Scientist: The target is a putative Se/S carrier protein-like domain-containing protein from Halanaerobium. Its site spans helices, strands and loops, and the binder is an antibody Fv, numbered sequentially along each chain.

Target: METYNLIFTFYSTHLALEFENVLKANQIDVNIIPVPRQISSSCGLSGKIKLQDLEQVKKLAAENKIEYEDIYQVKDQDFKKISN

Starting binder: VH: QVQLVQSGAEVKKPGSSVKVSCKASGGTFNKYIISWVRQAPGQGLEYLGYIVVKHGITNYNEKFKGRVTITADKSTSTAYMELSSLRSEDTAVYYCARINVSPRDKGGGMDVWGQGTMVTVSS VL: DVVMTQSPLSLPVTLGQPASISCRSSQSLVRPNGITYLNWFQQRPGQSPRRLIYKASNRDSGVPDRFSGSGSGTDFTLKISRVEAEDVGVYYCMQLLKIPYTFGQGTKLEIK

The predicted pose of the binder on its target:
Amino acid sequence: METYNLIFTFYSTHLALEFENVLKANQIDVNIIPVPRQISSSCGLSGKIKLQDLEQVKKLAAENKIEYEDIYQVKDQDFKKISN
Amino acid sequence: QVQLVQSGAEVKKPGSSVKVSCKASGGTFNKYIISWVRQAPGQGLEYLGYIVVKHGITNYNEKFKGRVTITADKSTSTAYMELSSLRSEDTAVYYCARINVSPRDKGGGMDVWGQGTMVTVSS
Amino acid sequence: DVVMTQSPLSLPVTLGQPASISCRSSQSLVRPNGITYLNWFQQRPGQSPRRLIYKASNRDSGVPDRFSGSGSGTDFTLKISRVEAEDVGVYYCMQLLKIPYTFGQGTKLEIK
């Protein structure tokens, strides 16, 4: 059972859509959704990914291929901001 | 050449609704973000919201929460903005504009604008 | 919301002379990827806005080279090296970093 447990936020819609394209090109599952009401963000798009993909996604960000604002972990019905 | 062509001017009574269309030609509509901006007579520009056509995801300026609805029809390459519960202060020219999301250097702005639609709200 | 403040709001200029318009944002508009999310628009009388400058300093296609944009962070400038009669209109800066997107108040350029 693999579920999307991480929500990425973005500074702009451009960055969100670029994130989607790059992750798909690297065969990483991503689901673009409206940012949840509980989360404050600069733009109205968010990207859901599976926890198992976090390390690869951070590697892509470190290589300046993508940029995100914040990462939230979904636990039960709450959203916990993860440092980074 | 990308173009945005809007529907014609409208005169409306207070309390009614208006729906303005914005038809895109050229390029790939599914990849667009269509935003809406208004300008009251003699005033500056004010952002209303946008729609990400690919995903159907909208964002609305909180100032207009509950009164603005933005939609898109991929089959006709047309975006719509509907403003409900009209007041005299909603009298303005309403523009649609594409936000370019290309990862190349020309992205990040409202690069193509419609010609504008005058909406007059009067009794 | 990110507040965009333009100065001056009214700018009378003699034909052939330079013009300069200032725009200040309440938050930085530059990101680590080097992109500055600041646009400049020109609105001629009776017309739709037209993008002049994107990413703070890049001229859009068909924009004369007498227009230039500069600045970073929170302070930005649009310059016209030699004002021509066709430059009459209102100029707006706009940030596209954070929703809701916001415009400056506008600067009305007139020929004296």

How do they meet?

Colleague: The structures and binding effects are all computed, and none has been tested experimentally. Heavy CDR-H2 covers a hydrophobic target patch of Leu17, Ile32, Ile33, Pro34 and Leu45, and reaches Glu20. The light chain meets target Tyr11, Ser42, Cys43 and Glu67. Each trial is compared with the parent, the best design so far.

Scientist: What comes of heavy lysine 54 to arginine, light asparagine 33 to threonine and light lysine 98 to arginine?

Colleague: Predicted affinity is about the same, so the start remains the parent. Heavy Arg54 keeps the salt bridge to target Glu20 without the close like-charge approach to Lys24. Light Arg98 turns packing on target Ser42 into a hydrogen bond and reaches Tyr11, but light Thr33 loses the hydrogen bond to target Glu67. Gains and losses may cancel.

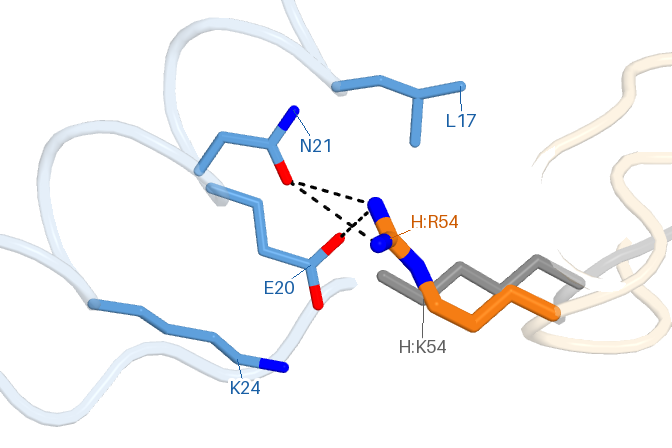
Heavy lysine 54 to arginine beside target Glu20 and Lys24, with the old side chain gray, the new orange and target residues blue. Each close-up shows one of several predicted models, with close polar atoms joined by dashes; only those that persist from model to model count as bonds in the text.

Scientist: And heavy arginine 104 to proline with heavy aspartate 105 to glutamate?

Colleague: The pair is predicted to bind better and is carried forward. Neither CDR-H3 position holds a steady target contact before or after, so contacts don't explain the gain. Proline might stiffen the loop, but neither substitution can be credited alone.

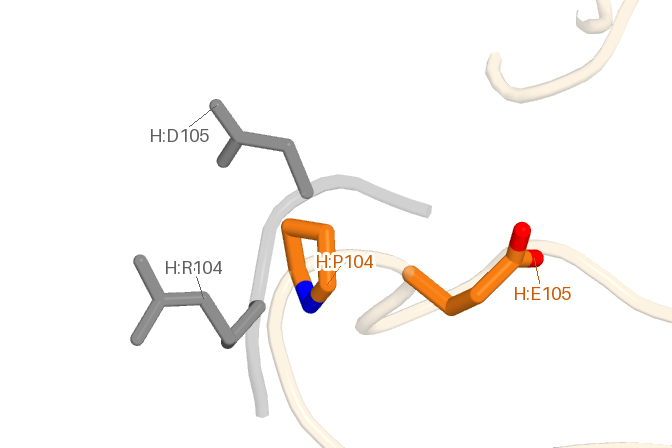
Heavy arginine 104 to proline and aspartate 105 to glutamate, with the old binder overlaid on the new pose.

Scientist: What about heavy isoleucine 99 to aspartate, asparagine 100 to aspartate and proline 103 to lysine?

Colleague: Predicted binding hardly moves, and the parent stays. In CDR-H3, Asp99 hydrogen-bonds to target His14, which isoleucine only grazes. Heavy Asp100 now brushes that histidine, while position 103 still has no steady partner. Light Arg31 also gains a hydrogen bond to target Ser42. The new bonds may only repay the cost of taking polar groups out of water.

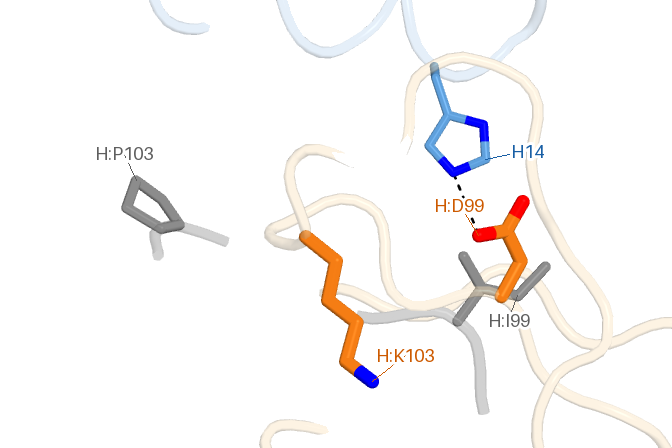
Heavy isoleucine 99 to aspartate and proline 103 to lysine, with target His14.

Scientist: Suppose heavy isoleucine 99 to aspartate comes with light asparagine 33 to lysine.

Colleague: Predicted affinity holds level, so neither is kept. In CDR-L1, the parent's Asn33 only brushes target Leu15 and Asn64, whereas the longer lysine hydrogen-bonds to Asn64 and rests against Glu67. Heavy position 99 trades a faint contact with target His14 for one with Thr13. The added contacts bring no evident benefit.

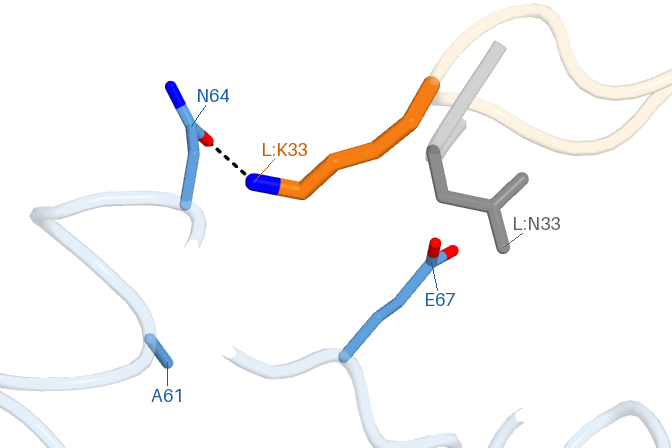
Light asparagine 33 to lysine near target Ala61, Asn64 and Glu67, with the old binder overlaid.

Scientist: How about heavy isoleucine 57 to asparagine, heavy isoleucine 99 to tyrosine and light leucine 96 to tryptophan?

Colleague: This is a far poorer predicted binder and is dropped. In the parent, heavy Ile57 lies on target Ile32, Ile33, Pro34 and Leu45, while light Leu96 and, faintly, heavy Ile99 meet target His14. The variant cannot be placed reliably, so its contacts are unknown. A polar amide on the hydrophobic patch could be responsible, as could crowding by the rings.

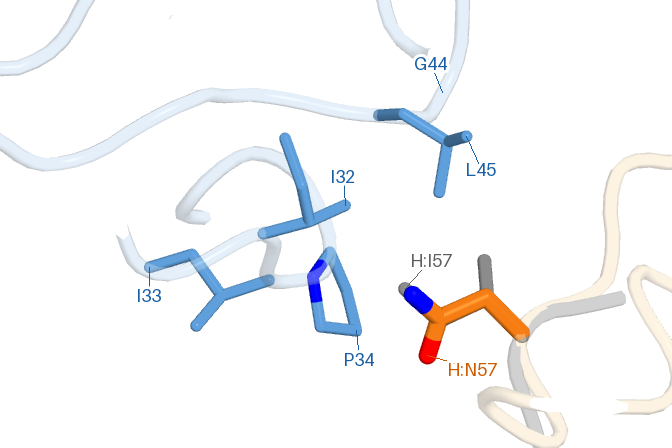
Heavy isoleucine 57 to asparagine, with target Ile32, Ile33, Pro34 and Leu45.

Scientist: What happens with light proline 32 to glycine, asparagine 33 to lysine and isoleucine 35 to asparagine?

Colleague: Predicted affinity rises, and this becomes the parent. Light Gly32 loosens proline's packing against target Glu67, which light Asn35 now grazes. Light Lys33 replaces faint contacts with a hydrogen bond to target Asn64, and light Ile99 regains a backbone hydrogen bond with target Ser42. Glycine may let CDR-L1 settle more favorably, though the trial doesn't separate the substitutions.

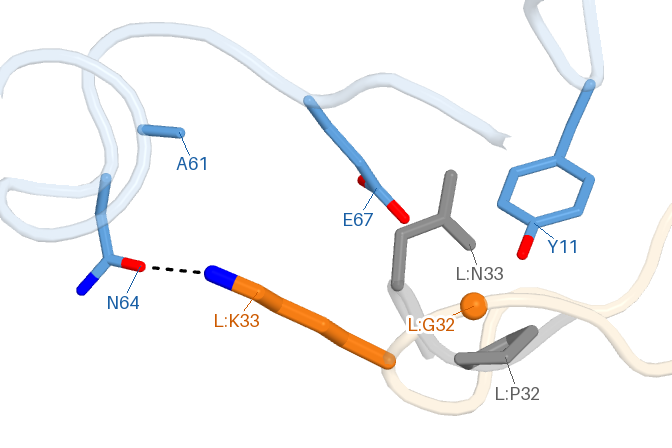
Light asparagine 33 to lysine and proline 32 to glycine near target Tyr11, Asn64 and Glu67, with the old binder overlaid.

Scientist: And light glycine 32 to leucine?

Colleague: It is expected to hurt, so glycine stays. Glycine skims target Tyr11 and Glu67, but leucine finds no lasting partner, and neighboring light Lys33 loses its bond to target Asn64. That suggests a change in loop shape.

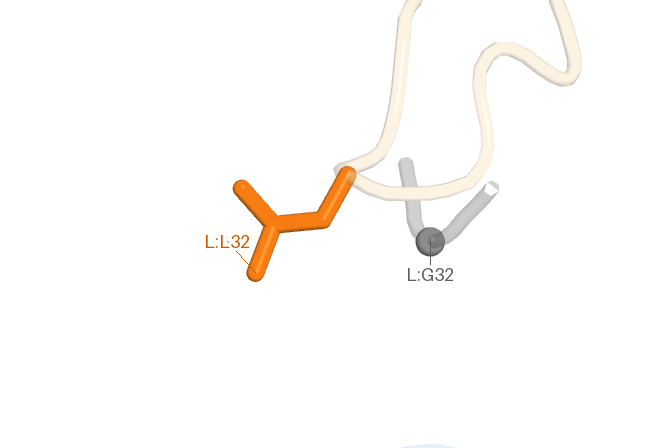
Light glycine 32 to leucine, with the old binder overlaid on the new pose.

Scientist: What of heavy valine 52 to tryptophan, light leucine 97 to lysine and light isoleucine 99 to valine?

Colleague: Predicted affinity falls sharply, and the parent stands. Heavy Val52 sits against target Leu17 and Leu45, and tryptophan additionally reaches Ala16, Glu20 and Ile32. In CDR-L3, position 97 stays in marginal contact, and Val99 preserves the contacts with target Ser42 and Cys43. The indole may be too bulky despite touching more surface, but the light substitutions could share the blame.

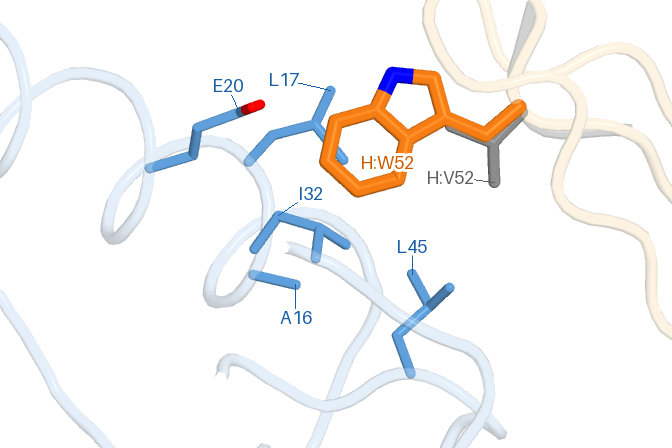
Heavy valine 52 to tryptophan among target Ala16, Leu17, Glu20, Ile32 and Leu45.

Scientist: How does light lysine 33 to tyrosine fare?

Colleague: It is predicted to bind much worse and is discarded. The ring leans on target Glu67, but the hydrogen bond to target Asn64 is gone. As a lone substitution, it suggests that this polar loop suits lysine's flexible, positively charged side chain.

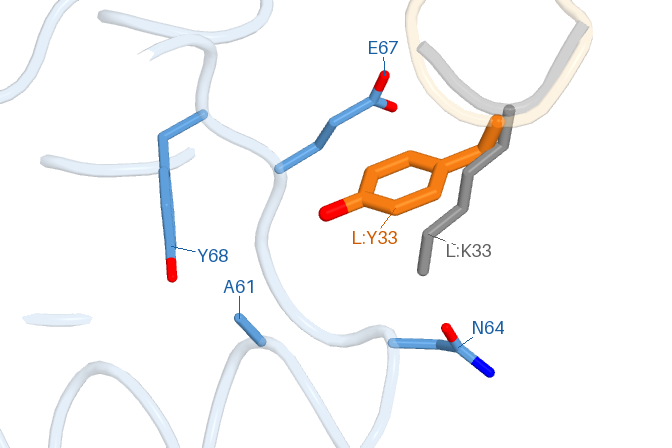
Light lysine 33 to tyrosine, with target Ala61, Asn64, Glu67 and Tyr68.

Scientist: And heavy proline 104 to glutamine?

Colleague: Predicted binding is essentially unchanged, and proline is retained. Its glancing contacts with target His14 and Glu18 disappear at no clear cost. Proline's stiffness therefore seems unnecessary here, which weakens that explanation for the earlier gain.

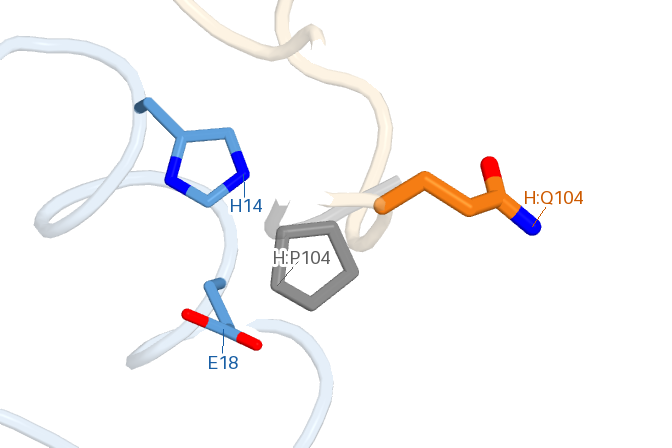
Heavy proline 104 to glutamine, with target His14 and Glu18.

Scientist: What follows from heavy tyrosine 50 to histidine, heavy valine 52 to isoleucine and light tyrosine 101 to proline?

Colleague: Together they are expected to hurt badly, and none is kept. In the parent, heavy Tyr50 rests on target Thr13, heavy Val52 meets target Leu17 and Leu45, and light Tyr101 skims target Thr13 and Cys43. The variant's modelled position is too uncertain to show which substitution matters.

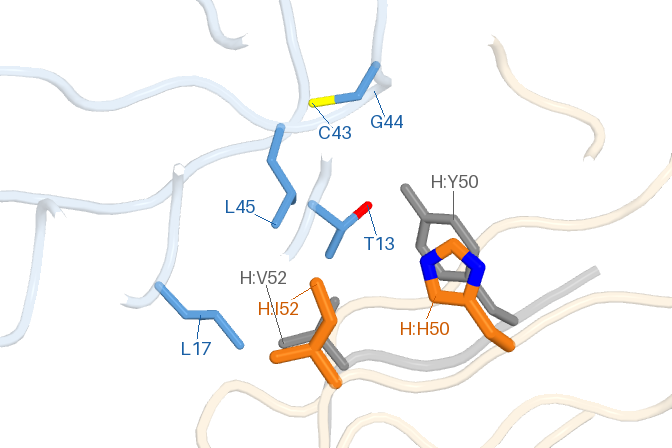
Heavy valine 52 to isoleucine and tyrosine 50 to histidine, with target Thr13, Leu17, Cys43 and Leu45.

Scientist: Consider heavy valine 101 to tyrosine with heavy serine 102 to threonine.

Colleague: That gives a poorer predicted binder, leaving the parent in place. Heavy Tyr101 keeps valine's backbone hydrogen bond to target His14 and its contact with Leu17, and adds packing against His14. Heavy Thr102 grazes that histidine just as serine does. These contacts don't account for the decline.

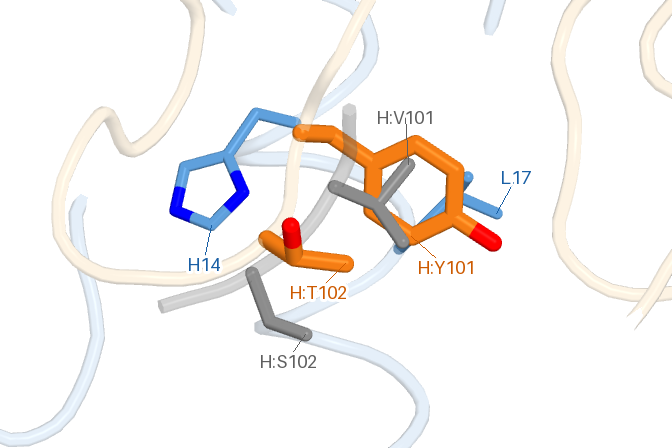
Heavy valine 101 to tyrosine and serine 102 to threonine, with target His14 and Leu17.

Scientist: What about heavy proline 103 to lysine, heavy proline 104 to lysine and light lysine 33 to asparagine?

Colleague: Predicted affinity falls steeply, so all are dropped. Heavy Lys103 picks up a faint contact with target His14, while heavy Lys104 loses proline's faint contacts. Light Asn33 meets target Tyr11 and hydrogen-bonds to Glu67 instead of Asn64. This fits a preference for light Lys33, although replacing both prolines with charges may also matter.

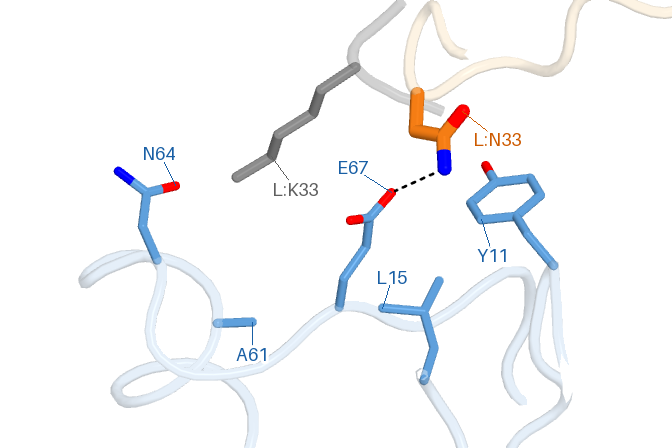
Light lysine 33 to asparagine, with target Tyr11, Asn64 and Glu67.

Scientist: And light glycine 32 to methionine?

Colleague: The variant is predicted to bind worse and is set aside. Like leucine, methionine gives up glycine's slight contacts with target Tyr11 and Glu67, and the bond from light Lys33 to target Asn64 disappears. Branched and unbranched side chains behave alike, hinting that glycine's small size or backbone freedom matters.

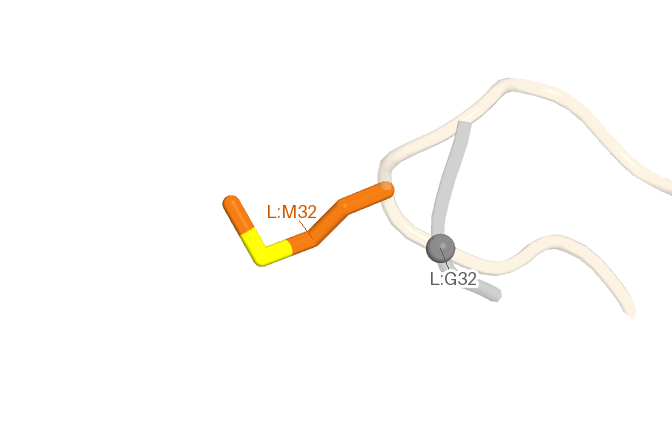
Light glycine 32 to methionine, with the old binder overlaid on the new pose.

Scientist: What does heavy isoleucine 57 to methionine do?

Colleague: Predicted affinity falls, so isoleucine remains. Methionine covers the same target residues, Ile32, Ile33, Pro34 and Leu45. Hydrogen bonds to target Thr13 and Glu18 appear elsewhere, but heavy Val52 leaves target Leu45, and light Ile99 loses its backbone bond with target Ser42. Isoleucine's branched shape may seat the whole interface better.

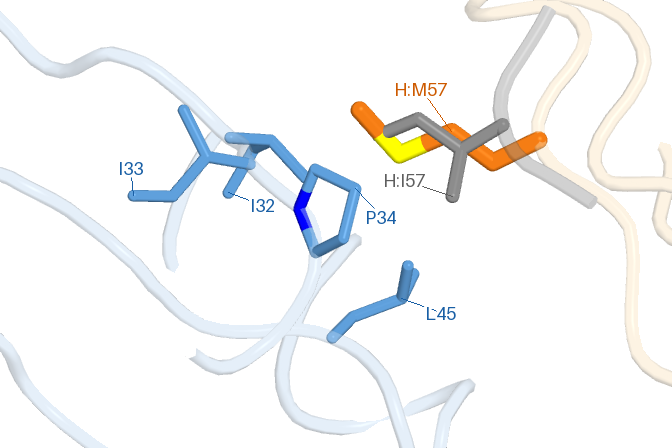
Heavy isoleucine 57 to methionine, with target Ile32, Ile33, Pro34 and Leu45.

Scientist: How about heavy tyrosine 50 to phenylalanine, heavy isoleucine 99 to serine and light glycine 32 to arginine?

Colleague: The combination is expected to hurt and isn't kept. Heavy Phe50 still lies against target Thr13, heavy Ser99 grazes target His14 instead of Thr13, and light Arg32 only brushes target Glu67 and Tyr68. Such small shifts explain little, though the result agrees with the other replacements of light Gly32.

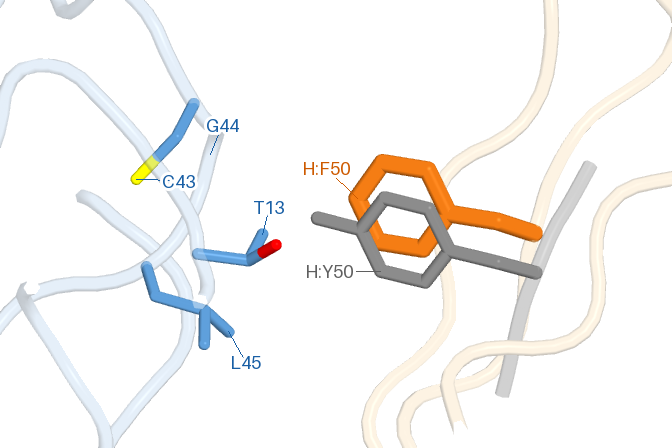
Heavy tyrosine 50 to phenylalanine, with target Thr13, Cys43, Gly44 and Leu45.

Scientist: And heavy valine 52 to alanine?

Colleague: This is a better predicted binder and becomes the parent. Alanine keeps the contact with target Leu45 and gives up Leu17. A smaller side chain may let CDR-H2 settle more comfortably on the hydrophobic patch. The tryptophan and isoleucine trials fit that reading, though both include other substitutions.

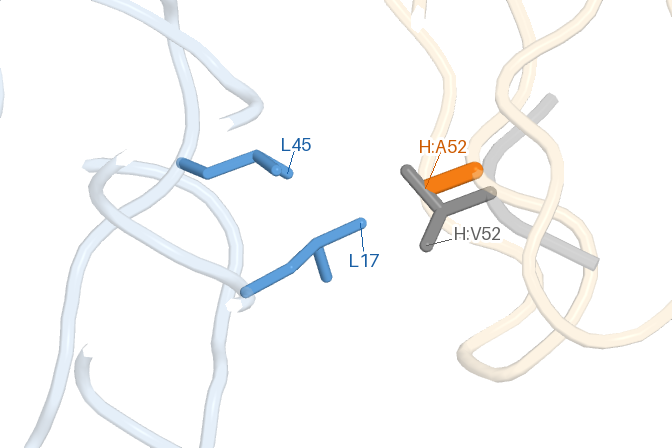
Heavy valine 52 to alanine, with target Leu17 and Leu45.

Scientist: What about heavy isoleucine 57 to arginine?

Colleague: It is predicted to bind far worse, and the parent stays. Isoleucine nestles against target Ile32, Ile33, Pro34 and Leu45, whereas arginine yields no trustworthy arrangement of the complex. A long, charged side chain probably suits that nonpolar surface poorly.

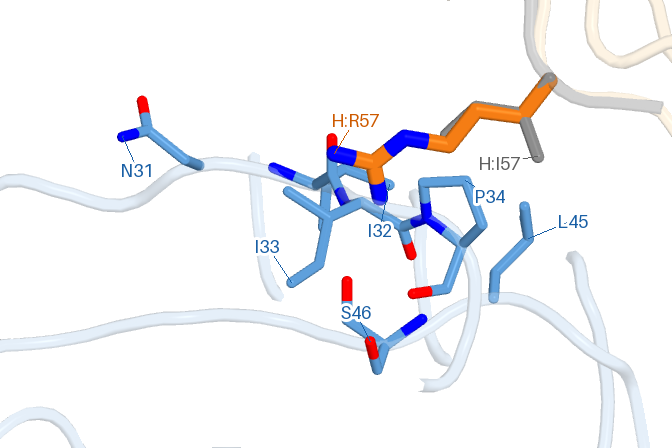
Heavy isoleucine 57 to arginine, overlaid on the earlier pose, with target Ile32, Ile33, Pro34 and Leu45.

Scientist: Which design is best overall?

Colleague: The one from the alanine trial, which is predicted to bind far better than the start and has a confidently modelled interface. It carries heavy Ala52, Pro104 and Glu105, with light Gly32, Lys33 and Asn35.

Final binder: VH: QVQLVQSGAEVKKPGSSVKVSCKASGGTFNKYIISWVRQAPGQGLEYLGYIAVKHGITNYNEKFKGRVTITADKSTSTAYMELSSLRSEDTAVYYCARINVSPPEKGGGMDVWGQGTMVTVSS VL: DVVMTQSPLSLPVTLGQPASISCRSSQSLVRGKGNTYLNWFQQRPGQSPRRLIYKASNRDSGVPDRFSGSGSGTDFTLKISRVEAEDVGVYYCMQLLKIPYTFGQGTKLEIK

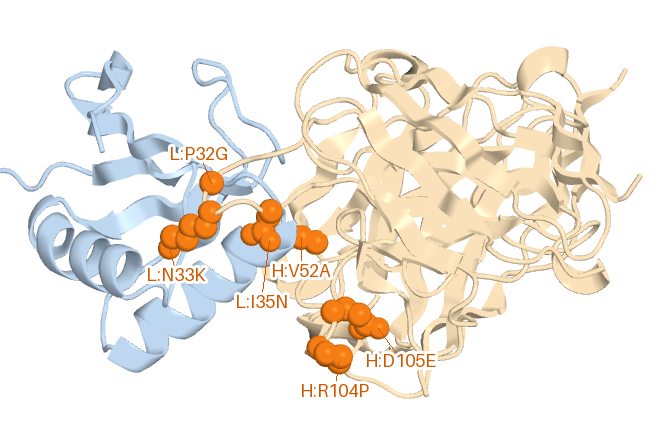
The whole final complex, with the target pale blue, the binder pale orange and side chains that differ from the start as orange spheres.

Scientist: So what does this target want from a binder?

Colleague: At the hydrophobic patch, the predictions favor branched, nonpolar isoleucine at heavy 57 and small alanine at heavy 52. At the polar loop, they favor glycine at light 32 beside lysine at light 33. In the final model, that lysine hydrogen-bonds to target Asn64, to the backbone of Ala61 and, through its own backbone, to Glu67.

Other contacts support these, though no trial isolates them. Heavy Ile33, Tyr50 and Asn100 gather around target Thr13, and heavy Lys54 and His55 give target Glu20 a salt bridge and a hydrogen bond. Light Arg31, Tyr37 and Leu97 lie against target Tyr11, while light Ile99 pairs backbones with target Ser42. Heavy 104 is more tolerant, accepting proline or glutamine.

The predictions argue against charge or methionine at heavy 57, larger side chains at light 32, replacing light Lys33 and, probably, bulk at heavy 52. They also give no reason to chase extra contacts with target His14, since the CDR-H3 substitutions that add them bring no predicted gain.